The target was a cystatin domain from Pentapetalae.

Target sequence: MLCDGICGIPGGWQPITNLKDPHVVEIAEFAVTQHNKVAKENLKFESVIKGETQVVAGMNYKLVLAAKDGEAENNYEAVVWEKAWLGYRNLTSFKIVHS

Starting minibinder sequence: DDPLNINMMINDGLLFAAKNKSLFRKFIDYDEDDNEKFLEEIYKEAKKVSDKDLSSRMKRFLKMMEKYGAKKIAKLMSPSQMKLFRENIREILQ

Modelled complex:
């Protein structure tokens, strides 16, 4: 769906260059914590493997992260929408990535 | 020493504006088409905030603006990034 060029069109996805950025890690931890709460699981966040950002009304983060499910480590893709000025975050997608 | 990441700088800048709405109020209807001049004016207003009132992300925004300058940042921003930056600032200030 396109606005007639008068709406803010989302920017393209841009790679995250510093995966150790404290805010990026915070978003990843939020994603795992929120997923655990909703799915009643006990995943343990390990690290961010890669990610992208997209300017919208706020910012979208699309992250591939590693987390442990018991002894097994899996990769997950999470999408988080943030409006930092409102202190707002929403986990909009969380799914296992099979290699 | 991180390379310039435009989206992270934009997000830091939006937080800056949100924490300092009264200082940034003029940007509600600031009709400046020149992206470099727009960014210069953002930076001029942001510099007015005393150090004690700056969060780490606000300091990072200032450092990136100082290090790269408005001209280079405006040149690296895509039209959509700049448009969304302007629009998000206006939303914050409403």
């Amino acid at each position: 769906m396109l606005c007639d060029g008068i709406c803010g069109i989302p920017g393209g996805w841009q790679p995250i260059t510093n995966l150790k950025d404290p805010h990026v890690v915070e978003i990843a931890e939020f994603a795992v914590t929120q997923h655990n709460k909703v799915a009643k699981e006990n995943l343990k966040f390990e690290s961010v493997i890669k990610g992208e950002t997209q300017v919208v009304a706020g910012m979208n983060y699309k992250l591939v992260l590693a987390a442990k499910d018991g002894e097994a480590e899996n990769n997950y893709e999470a999408v988080v929408w943030e409006k930092a000025w409102l202190g707002y975050r929403n986990l909009t997608s969380f799914k296992i990535v099979h290699s | 020493d991180d390379p310039l990441n435009i989206n992270m700088m934009i997000n830091d800048g939006l937080l800056f504006a949100a924490k300092n709405k009264s200082l940034f109020r003029k940007f509600i209807d600031y009709d400046e088409d020149d992206n470099e001049k727009f960014l210069e004016e953002i930076y001029k207003e942001a510099k007015k905030v005393s150090d004690k009132d700056l969060s780490s992300r606000m300091k990072r925004f200032l450092k990136m603006m100082e290090k790269y300058g408005a001209k280079k940042i405006a040149k690296l921003m895509s039209p959509s990034q700049m448009k969304l930056f302007r629009e998000n600032i206006r939303e914050i200030l409403q």

Every structure and every effect on binding described here came from computation, and none was measured.

The first design combined R60->F, E91->D and I92->T, and it was predicted to bind far more weakly than the starting binder. The binder's R60 and E91 had formed salt bridges with the target's D21 and K83, while I92 had rested against the target's W85. The mutations removed one charge, shortened the reach of another and put a hydroxyl beside an aromatic ring. No reliable pose emerged, and any of them could have contributed.

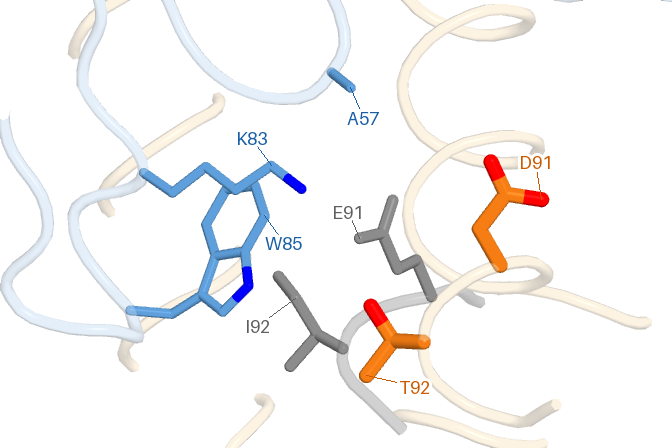
I92->T and E91->D laid onto the earlier pose near target A57, K83 and W85, with old side chains gray, new ones orange and target residues blue. The close-ups each come from a single predicted structure, whose polar contacts are dashed; some don't hold up in repeat predictions, and the text doesn't count them.

With N88->Y and I92->Y in place, the binder was expected to fall far short of the current lead, still the starting sequence. Its N88 had hydrogen-bonded to the backbone of the target's V56 and leaned on A57. The variant could not be placed with confidence, perhaps because tyrosines were too bulky for that loop and the nearby W85.

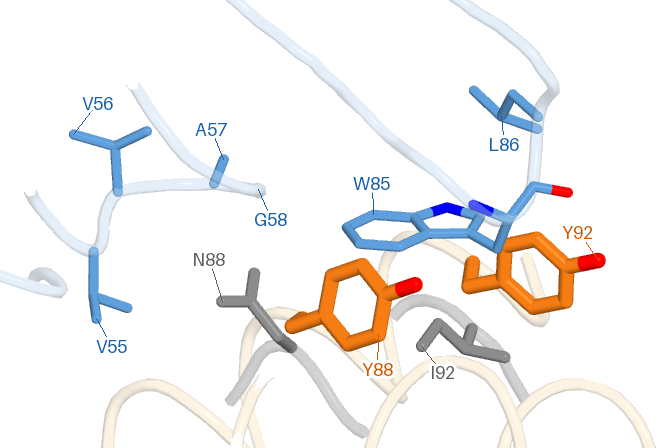
N88->Y and I92->Y overlaid on the earlier pose, with target V56, A57 and W85.

The design carrying A18->L and I92->S bound much worse in the prediction. Both binder positions had touched the target's W85, and the new arrangement was uncertain. Leucine may have crowded the ring, or serine may have offered it too little nonpolar surface.

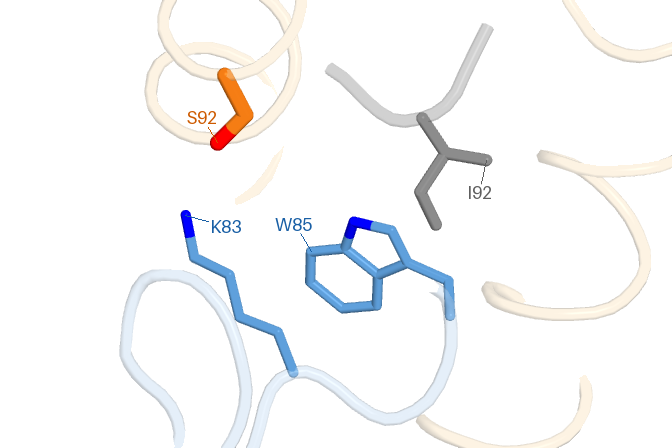
I92->S on the earlier pose, beside target K83 and W85.

Next came D2->T, P3->K and M8->N, with weaker predicted binding than the current lead. These residues of the binder's first helix had only grazed the target, M8 lying near D21, V24, T53 and Y61. The variant had no dependable pose, and such faint contacts did little to explain the loss.

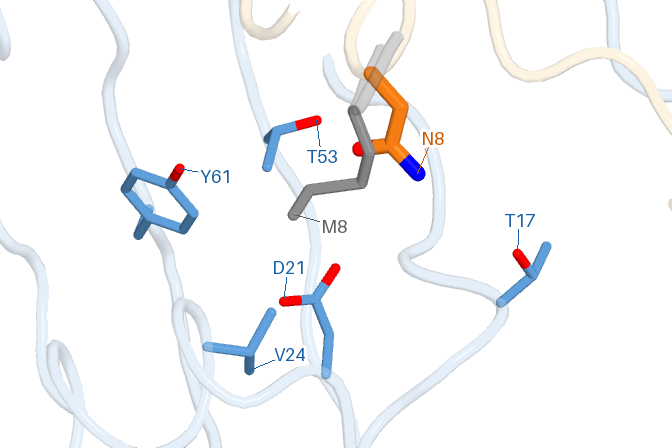
M8->N among target D21, V24, T53 and Y61.

With L15->V and E91->D, the binder roughly matched the current lead in computed affinity, and neither mutation was kept. Valine brushed the target's A84 just as leucine had. The shorter aspartate lost the salt bridge to the target's K83, suggesting that this bridge mattered little and that E91->D alone had not sunk the first design.

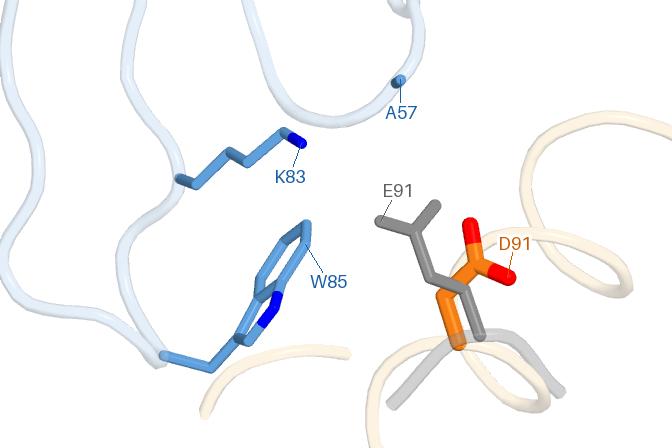
E91->D near target K83 and W85.

The R60->N, L84->N and N88->W design was modelled as a far poorer binder, and its position was unresolved. The binder's L84 had nestled against the target's I9, V55 and V56, a greasy patch ill suited to asparagine. The other mutations removed the charge facing the target's D21 and the amide bonded to its V56 backbone, so there were several plausible causes.

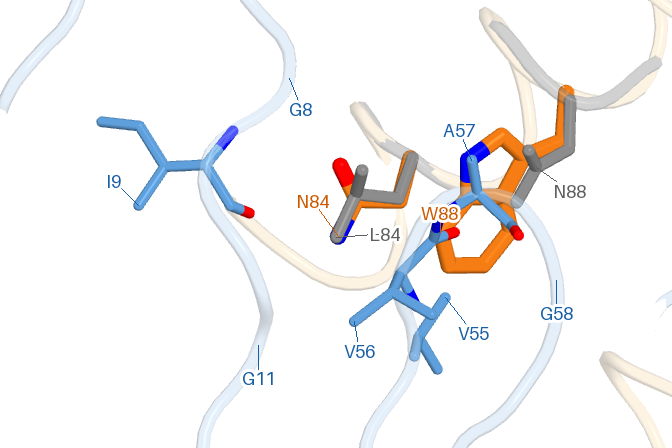
N88->W and L84->N superimposed on the earlier pose, with target I9, V55, V56 and A57.

For K83->W, E87->L and N88->W, the prediction was much weaker binding. The binder's own K83 had only skimmed the target's G8, and its E87 had made no lasting contact. With no trustworthy pose to inspect, suspicion fell on N88, the only one of these with a firm hold on the target.

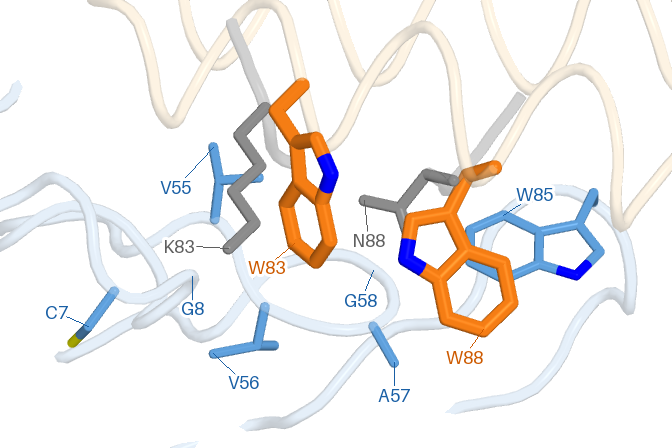
N88->W and K83->W near target G8, V56 and A57.

With E87->I and N88->K, the binder was predicted to trail the current lead badly, again without a clear pose. Lysine can donate hydrogen bonds, but it is longer than asparagine and charged. The target's V56 backbone may have needed a compact, neutral partner, although N88 was never mutated alone.

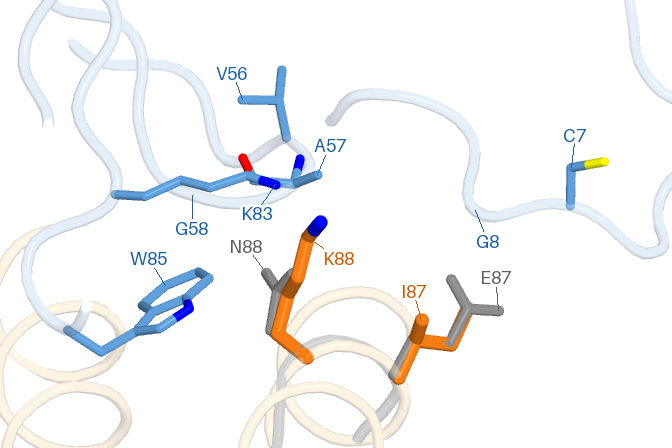
N88->K and E87->I placed on the earlier pose, with target V56, A57 and G58.

The P3->S, N5->H and I92->A design was expected to bind better, and it became the current lead. Binder position 3 lost its faint contact with the target's T17, H5 lightly touched that residue, and A92 still met W85. The pose shifted, costing the binder its I10 contact with V55 and its Q81 hydrogen bond to Q14. A small, nonpolar alanine may have suited W85, unlike the polar or aromatic replacements tried earlier, but the contacts did not show which mutation helped.

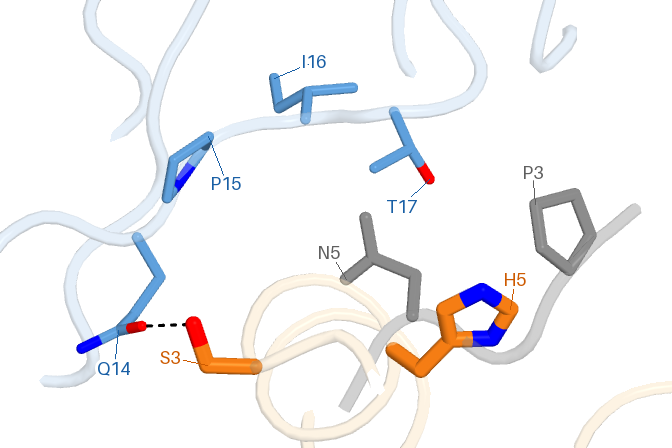
N5->H and P3->S beside target Q14, P15, I16 and T17.

Against this new lead, L84->F and E91->L gave far weaker predicted binding and no credible pose. The binder's L84 had sat against the target's V55 and V56, while E91 had paired with K83 and touched W85. Since that salt bridge had seemed dispensable, a poorly fitting phenylalanine was a reasonable suspect, though leucine at 91 could also have hurt.

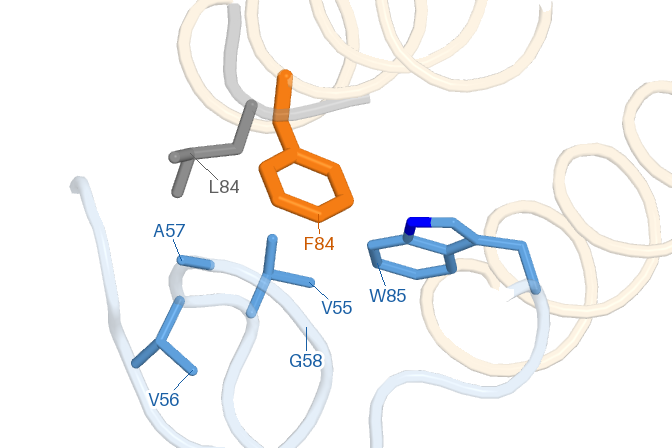
L84->F near target V55, V56 and A57.

With D2->N and L14->W, the binder fell well below the current lead in modelled affinity. Its D2 had no stable partner, whereas L14 had lain against the target's W85. The complex was left uncertain, possibly because a tryptophan could not fit where leucine had.

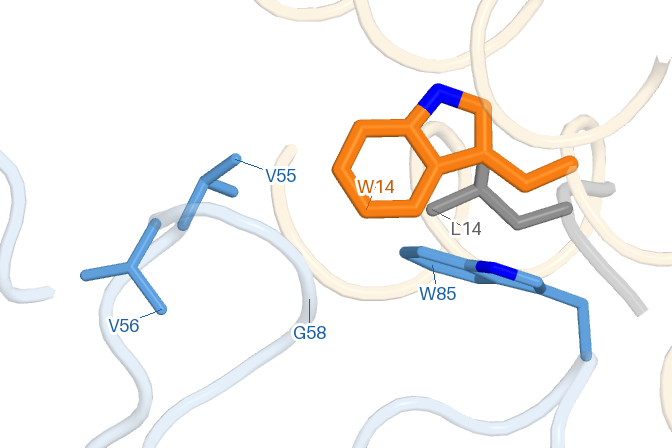
L14->W beside target V55, V56 and W85.

The N11->A, E91->M and A92->W design was computed to bind far worse, with no convincing placement. The binder's N11 had touched the target's M59 and hydrogen-bonded to Y61 and E82, bonds that an alanine side chain cannot make. Methionine removed the charge facing the target's K83, and tryptophan at 92 may have crowded W85.

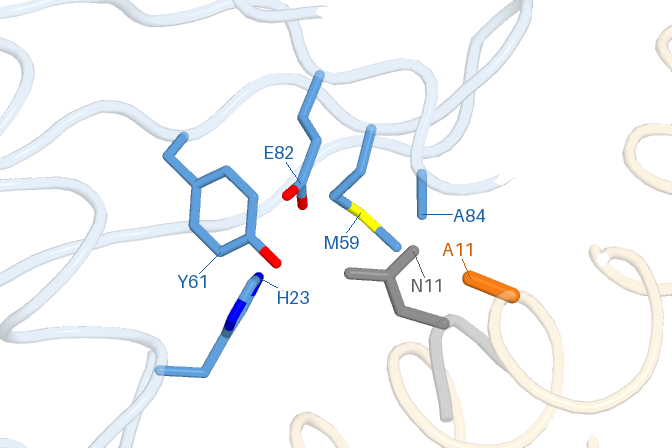
N11->A among target M59, Y61 and E82.

Then came E45->S and I89->M, which gave tighter predicted binding and were carried into the current lead. Neither position, in the binder's third and sixth helices respectively, touched the target consistently before or after. The contacts offered no explanation, though an effect on the binder's own fold was possible.

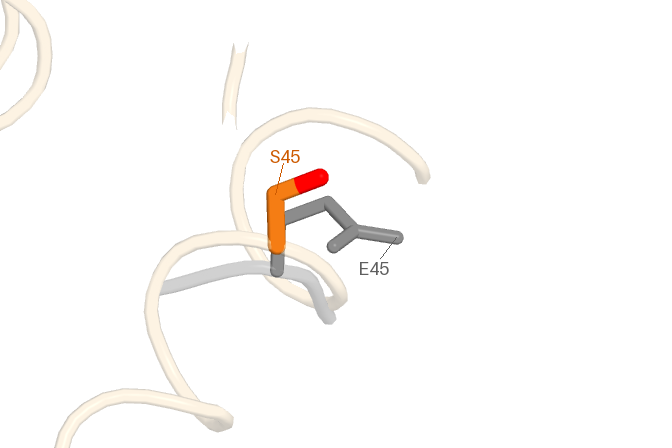
E45->S, with no target residue close enough to be drawn.

With L4->Q and N11->S, the binder was predicted to outperform the current lead, and it took over that role. Its Q4 gained a contact with the target's T17, while S11 gave up the hydrogen bonds to Y61 and E82 and only skirted that surface. The binder's H5 let go of Q14 and P15 to settle against T17, and the S3 backbone bonded to Q14. The new fit at the start of the helix may have driven the gain, and the N11 bonds were apparently not essential.

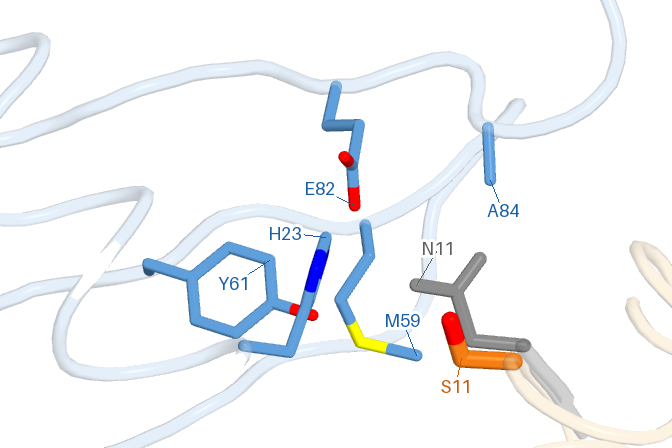
N11->S near target M59, Y61, E82 and A84.

The I6->K, N7->P and L15->V design bound much worse by prediction. The binder's N7 had hydrogen-bonded to the target's Q14 and T53, whereas proline only rested against Q14, V55 and M59. K6 made no lasting contact, and V15 moved closer to A84. The pose shifted, adding contacts through the binder's M8 and E91 but breaking those of S3 with Q14, H5 with T17 and R57 with H23. Proline was the likeliest cause, as it lacks the amide and tends to distort helices.

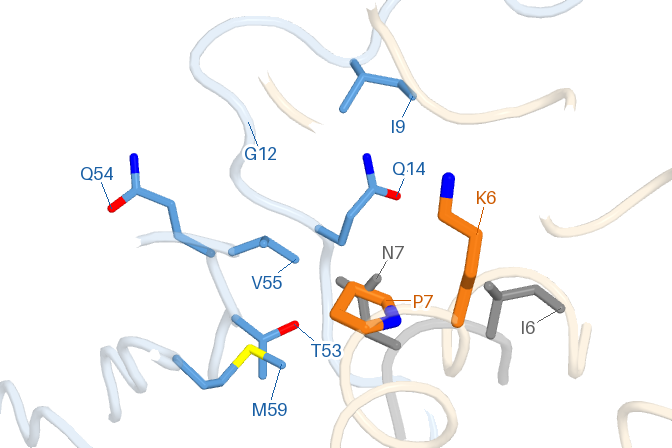
N7->P and I6->K near target Q14, T53, V55 and M59.

For H5->D, M8->F and L84->S, the expected binding was far weaker than the current lead's. The binder's D5 bonded to the target's T17 backbone, and F8 spread across I16, V24, T53, M59 and Y61. However, S84 kept only V55 from leucine's patch of P10, V55 and V56. The pose moved, and the binder's S3 and Q4 lost their holds on Q14 and T17. These losses apparently outweighed the new aromatic packing.

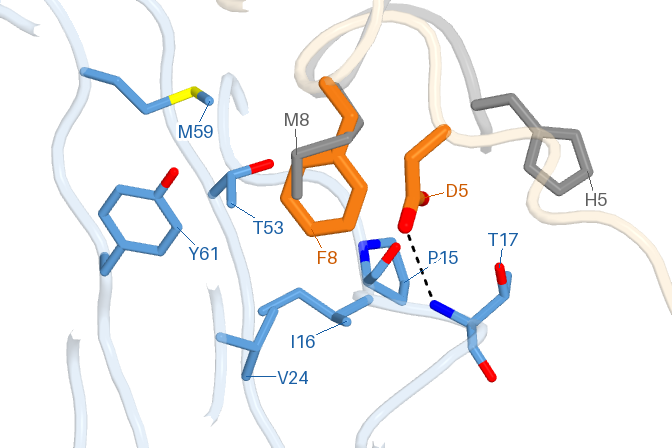
M8->F and H5->D with target I16, T17, V24, T53, M59 and Y61.

The best design overall carried P3->S, L4->Q, N5->H, N11->S, E45->S, I89->M and I92->A. It had a confidently modelled interface and was predicted to bind far better than the starting binder.

Final sequence: DDSQHINMMISDGLLFAAKNKSLFRKFIDYDEDDNEKFLEEIYKSAKKVSDKDLSSRMKRFLKMMEKYGAKKIAKLMSPSQMKLFRENMREALQ

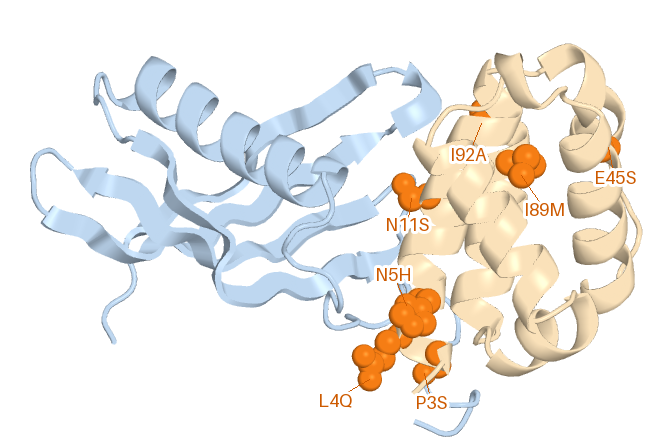
The whole final complex, with the target pale blue, the binder pale orange and side chains that differ from the start as orange spheres.

So what did this target want? Mutations always came in groups, so each preference remained an inference. In the binder's first helix, the predictions favored N7 for hydrogen bonds to the target's Q14 and T53, with polar S3, Q4 and H5 along Q14 and T17. Around the target's W85, they favored modest nonpolar side chains, namely L14, A18 and A92. At the target's V55 to G58 stretch, they favored the aliphatic L84 and the compact amide of N88, which bonded to the backbone. The binder's R57 and R60 stayed paired with the target's H23 and D21, while the E91 salt bridge and the N11 hydrogen bonds seemed optional.

The predictions argued against proline at binder position 7, large aromatics at 14, 84, 88 or 92, small polar residues at 84 or 92, and lysine at 88. They favored a close fit at these sites over added bulk.